The binder covered a patch of helices, strands and loops on a DUF952 domain-containing protein from Hyphomicrobiales, a surface where histidines and other basic residues lay among hydrophobic side chains.

Target sequence: MTGDVYKILPRDIWQAFSTEGELRLHGVDARDGFVHLSAADQLQETLQLHFAGHDNLVVAAFAVDGLGEGLRWEASRNGVAFPHYYGVLGMAQVTAHFDISHGPAGHVLPDALTQRIA

Starting nanobody (VHH): QVQLQESGGGLVAAGGSLRLSCAASGNTFWIGIMGWYRQAPGKERELVASILNNGSTKYADSVKGRFTISRDNAKNTVYLAMASLKPEDTAVYYCAARETGYDDDDGTGPSDMDYWGQGTQVTVSS

Predicted complex (target, then binder):
Amino acid sequence: MTGDVYKILPRDIWQAFSTEGELRLHGVDARDGFVHLSAADQLQETLQLHFAGHDNLVVAAFAVDGLGEGLRWEASRNGVAFPHYYGVLGMAQVTAHFDISHGPAGHVLPDALTQRIA
Amino acid sequence: QVQLQESGGGLVAAGGSLRLSCAASGNTFWIGIMGWYRQAPGKERELVASILNNGSTKYADSVKGRFTISRDNAKNTVYLAMASLKPEDTAVYYCAARETGYDDDDGTGPSDMDYWGQGTQVTVSS
């Protein structure tokens, strides 16, 4: 697959990632030992199912070509393959990032992100 | 690294009411599901009620219409309002929580839970 994959992060973890240059494992990533990512068509459902009620999120984009062989597509929700990264993500690999807020009707995605994942 | 503290159990007459509370502390951001489970003597632990971050709830058939789960996100606390209690509701009640799966389906069975409280006894006398 080509294009980008995405990571949903709390803003404080994004800020630490930006400062330290590498993403430490948190939450289910720490439990499982790899970074859970989303394809473009998986991002909104993941926000709805697993990040409901959380504001101050950042979505970081990574190019599939930039991640190399550490990126594996493994079956997860509903038997669909999701991108998992076995390695350490670096800030130099981030191709874009987007601020996500949460209003009464759910997450508010900026137009630039909405156009990317459409 | 999440700790769960139950309160509100006790002895109550049949037909009575109790309200259980479960406060979560520690690294709670990643908690996607909280719930109440119970274990009666000689029985396996079973789901009573669960609630997701988005407010969606699930109830055991045996408690529908009598029990209500709710959460206060500001306090990281879930509640179980138990009404019309029956002797069959006598059990140790456990609070449990599960970290979000990010891309996994969220299960609510006892084996799917990541964190457990110590339990609180509810005894319903006839």

All structures and binding outcomes here were computed, not measured. Numbering is sequential along each chain rather than by an antibody scheme.

At the start, binder F29 and W30 in CDR1 lay against target P10, while CDR3 ran across target H36, H50 and the stretch from S76 to H84. Each trial changed the best binder so far, called the reference.

In trial 1, changing CDR3 by Y102->Q/D103->E gave stronger predicted binding. Glutamine hydrogen-bonded to target K7 and still touched F51, but gave up most of the tyrosine's packing. The longer glutamate lost the aspartate's bonds to target S76 and R77, kept F82 and H84, and reached H36 and H50. This trial alone could not separate the changes, and both entered the reference.

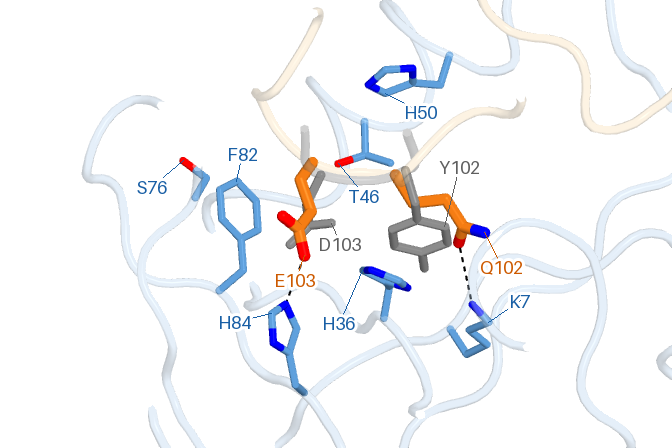
Y102->Q/D103->E, with old side chains gray, new ones orange and target residues, including K7, H36 and H84, blue. These views use one predicted model apiece and draw its polar contacts as dashes; the text follows the consensus of the predictions, so the two can differ.

Trial 2 changed the binder by F29->L/D104->S, and a large predicted impairment followed. In CDR1, F29 had rested on target P10, F51, H54 and L57, while D104 in CDR3 had hydrogen-bonded to target S76 and N78. The variant could not be placed reliably, so its contacts offered no explanation.

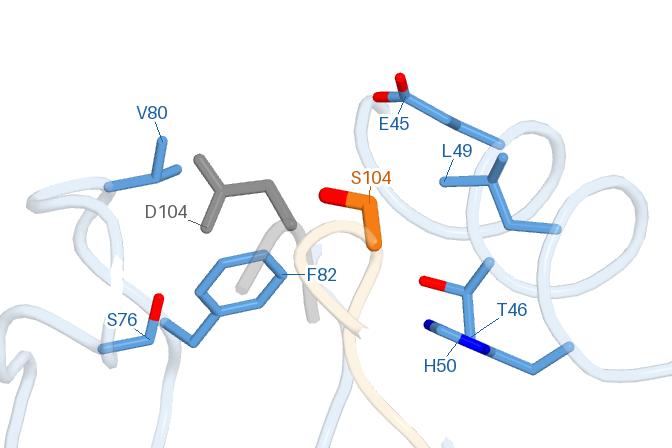
D104->S with target S76, V80 and F82.

The binder carrying E99->Y in trial 3 underperformed the reference in predicted binding. This CDR3 glutamate had hydrogen-bonded to the backbone of target V28, whereas tyrosine only lay against G27, V28 and R31. Binder F29 and T100 also lost hydrogen bonds, suggesting that the bulky ring shifted the surrounding interface.

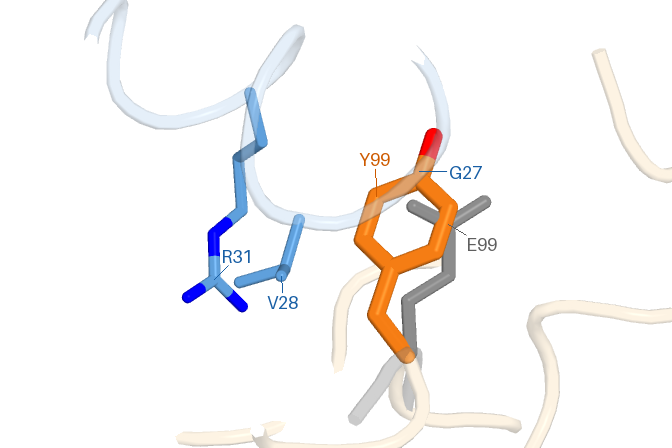
E99->Y with target G27, V28 and R31.

For D104->E in trial 4, the computed binding call was about unchanged, and the reference stayed. Glutamate kept touching target V80 and F82 but lost the bonds to S76 and N78 and approached the like-charged E45. The retained packing may have mattered more than those bonds.

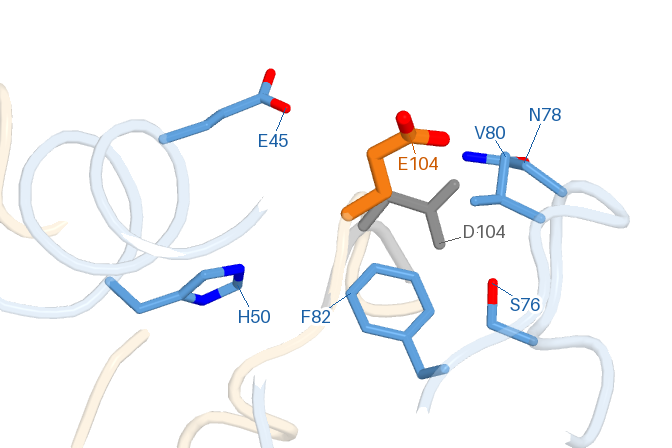
D104->E with target E45, V80 and F82.

With W30->Y/G101->A in trial 5, the binder was predicted to bind less strongly. Tryptophan had spanned target P10, I13, H26, G27 and F51, but the smaller tyrosine reached only H26 and G27. CDR3 position 101 made little contact either way. Lost aromatic coverage was a plausible cause, though neither change was tested alone.

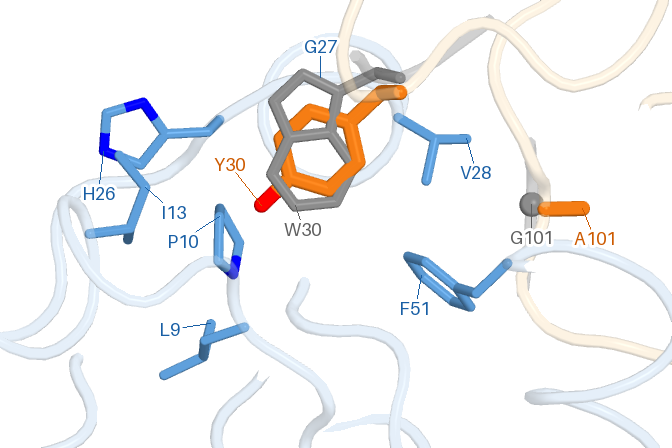
W30->Y/G101->A with target P10, I13, H26 and F51.

Trial 6 introduced D112->W in CDR3, and modelled binding fell sharply. The aspartate's salt bridge with target R77 gave way to simple packing on that arginine, apparently a poor substitute for an opposite charge.

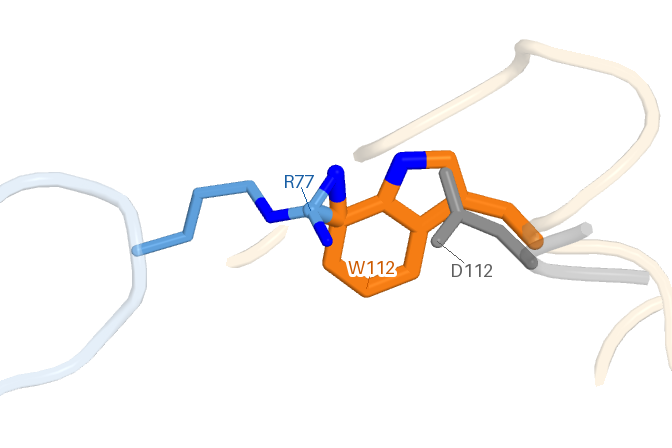
D112->W with target R77.

Carrying Q102->Y, the binder in trial 7 outperformed the reference in predicted binding and replaced it. The restored tyrosine kept the hydrogen bond to target K7, added one to the I8 backbone, and settled among V28, H36, T46 and F51. This design differed from the start only by D103->E, which isolated that change as favorable and implied that glutamine had been a cost in trial 1.

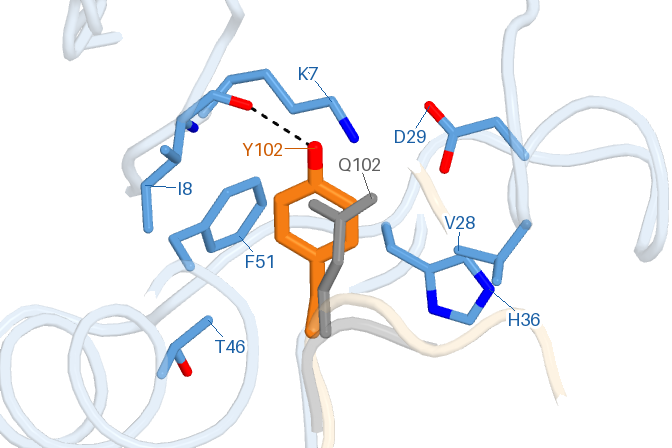
Q102->Y with target K7, I8, H36 and F51.

For Y102->F in trial 8, the prediction was weaker binding than the reference. Without the hydroxyl, the ring lost its hydrogen bonds to target K7 and I8 and touched only V28 and H36. The hydroxyl probably anchored the ring in this partly polar pocket.

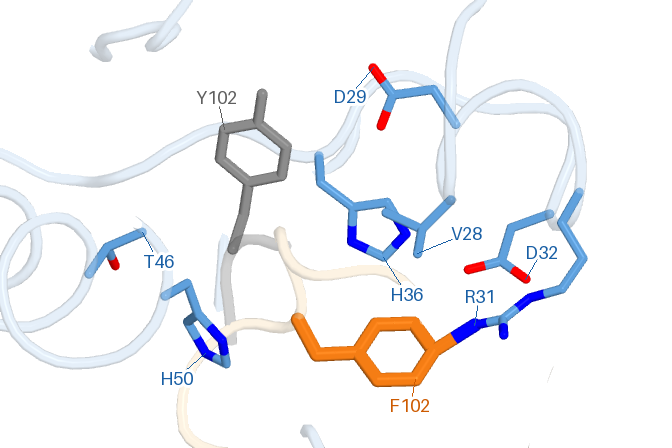
Y102->F with target V28, H36 and T46.

When trial 9 applied Y102->K/D114->S, the binder was expected to bind far less strongly. Of the tyrosine's contacts, lysine retained only target H36. Further along CDR3, serine reduced a salt bridge with target R31 to a hydrogen bond. Either loss could have contributed.

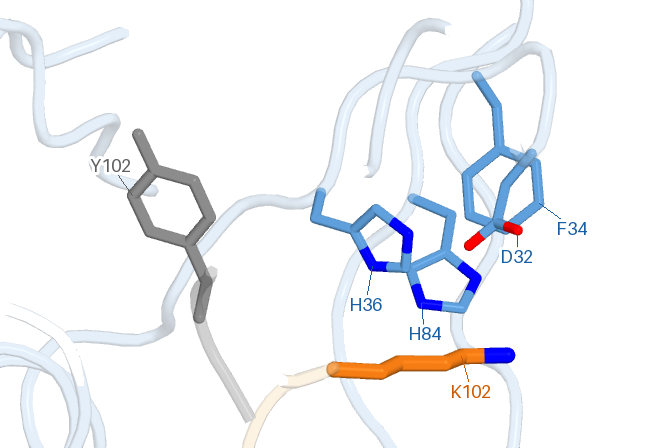
Y102->K, with the old binder laid onto the new pose, near target D32, F34, H36 and H84.

Trial 10 changed CDR2 by N53->I, and predicted binding was enhanced. Asparagine had only grazed target H50, A52 and H54, whereas isoleucine packed against both histidines. Their rings likely offered a surface suited to a branched nonpolar side chain. This design became the reference.

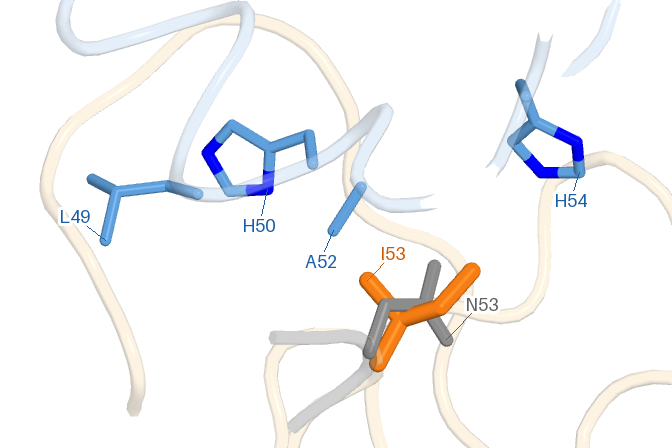
N53->I with target H50, A52 and H54.

The binder carrying E103->T/D112->R in trial 11 fell far short of the reference in modelled binding. Glutamate had hydrogen-bonded to target H36 and H84, but the short threonine merely brushed S76 and F82. Arginine removed the salt bridge with target R77 and found no stable partner. Shorter reach and reversed charge may both have hurt.

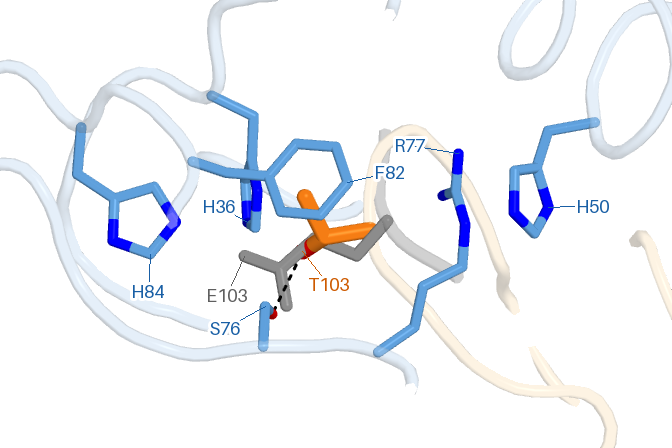
E103->T with target H36, S76, F82 and H84.

For I53->S in trial 12, the computed call was weakened binding. Serine gave up the packing on target H50 and H54, and binder F29 lost its backbone hydrogen bond to target H54. Like the earlier asparagine, it seemed to offer too little nonpolar surface.

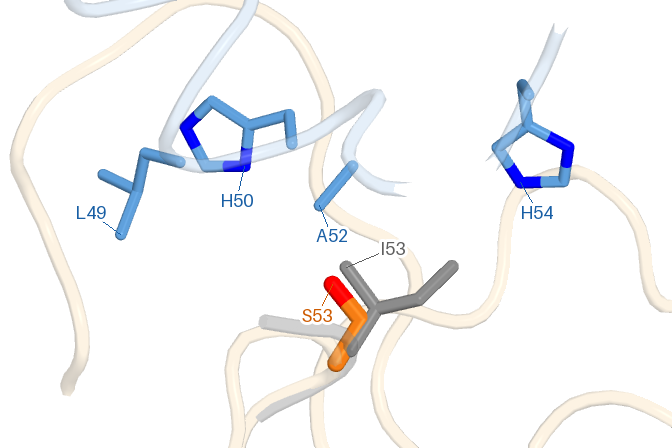
I53->S with target L49, H50 and H54.

Changed by F29->I/E103->S in trial 13, the binder was predicted to bind much less strongly. The pair removed the aromatic ring beside target P10, F51 and H54 and the carboxylate beside target H36 and H84. No dependable bound arrangement emerged, so the new contacts were unknown and neither change could be singled out.

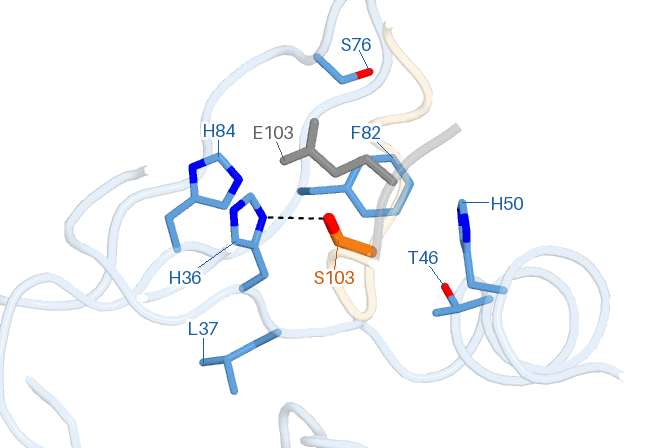
E103->S with target H36, F82 and H84.

Trial 14 introduced T100->E in CDR3, and a severe predicted impairment followed. Like threonine, glutamate touched and hydrogen-bonded to target H50, so the local contacts did not explain the drop. Nearby, binder E103 lost its packing on target H36, and binder D104 lost contacts with target S76 and V80, hinting at a disturbed loop.

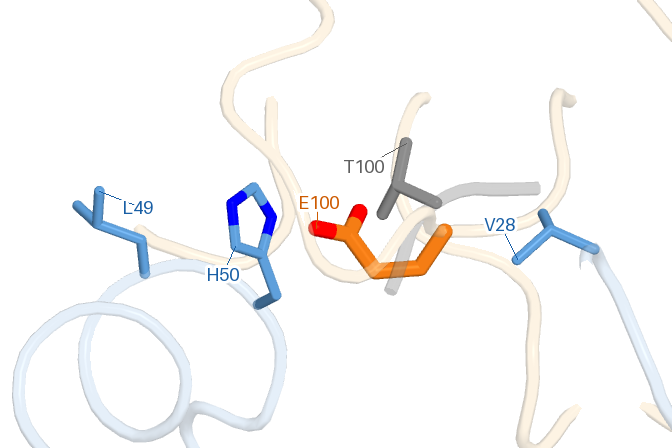
T100->E with target V28, L49 and H50.

Carrying D104->N/G107->F in CDR3, the binder in trial 15 underperformed the reference in predicted binding. Asparagine left target S76, V80 and F82 for E45 and L49, while phenylalanine leaned on target R77, which glycine had scarcely reached. The new contacts apparently did not repay those lost, though the separate effects were unresolved.

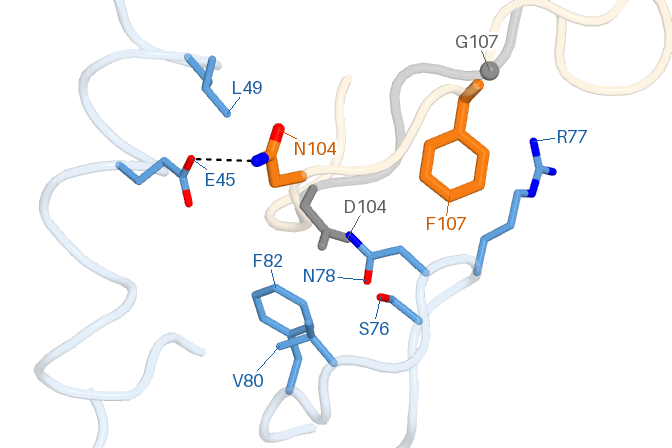
D104->N/G107->F with target E45, L49, R77 and V80.

For T100->D in trial 16, the prediction was greatly weakened binding. The contacts with target H50 again survived, and binder E103 again lost its packing on target H36. Since acids of both lengths fared badly, added negative charge in an already acidic loop was a likelier cause than size.

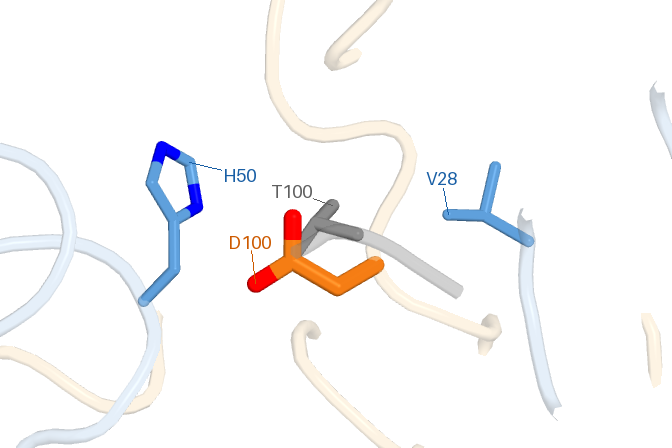
T100->D with target V28 and H50.

The best design overall came from trial 10 and differed from the start by N53->I/D103->E. Its predicted binding was far better than that of the starting nanobody, and its interface was modelled with moderate confidence.

Final sequence: QVQLQESGGGLVAAGGSLRLSCAASGNTFWIGIMGWYRQAPGKERELVASILINGSTKYADSVKGRFTISRDNAKNTVYLAMASLKPEDTAVYYCAARETGYEDDDGTGPSDMDYWGQGTQVTVSS

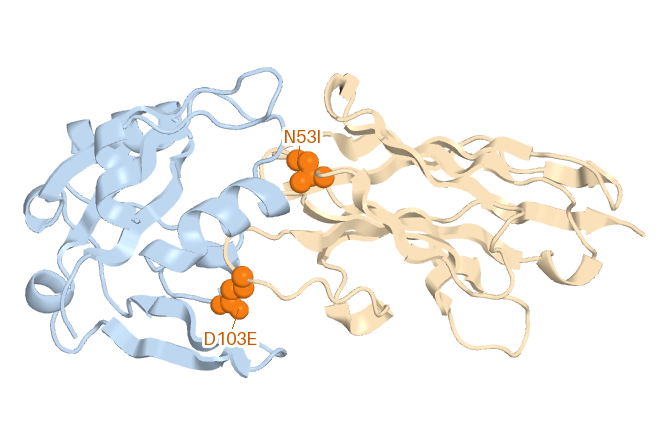
The final complex, with the target pale blue, the binder pale orange and the side chains from N53->I/D103->E as orange spheres.

Against this target, the predictions favored a binder anchored by CDR3. Position 102 was best served by tyrosine, with a ring for packing and a hydroxyl for target K7 and I8, and position 103 by glutamate, long enough to bridge target H36 and H84. Binder position 100 favored neutral threonine, 112 an acid facing target R77, and 99 glutamate over tyrosine, while 104 accepted either acid. In CDR2, position 53 favored a hydrophobic side chain against target H50 and H54. Keeping the binder's aromatic F29 and W30 and its acidic D114 also looked prudent, although that evidence came only from paired changes. The predictions disfavored an acid at binder position 100, a small polar residue at 53, removal of the hydroxyl at 102 and loss of the negative charge at 112.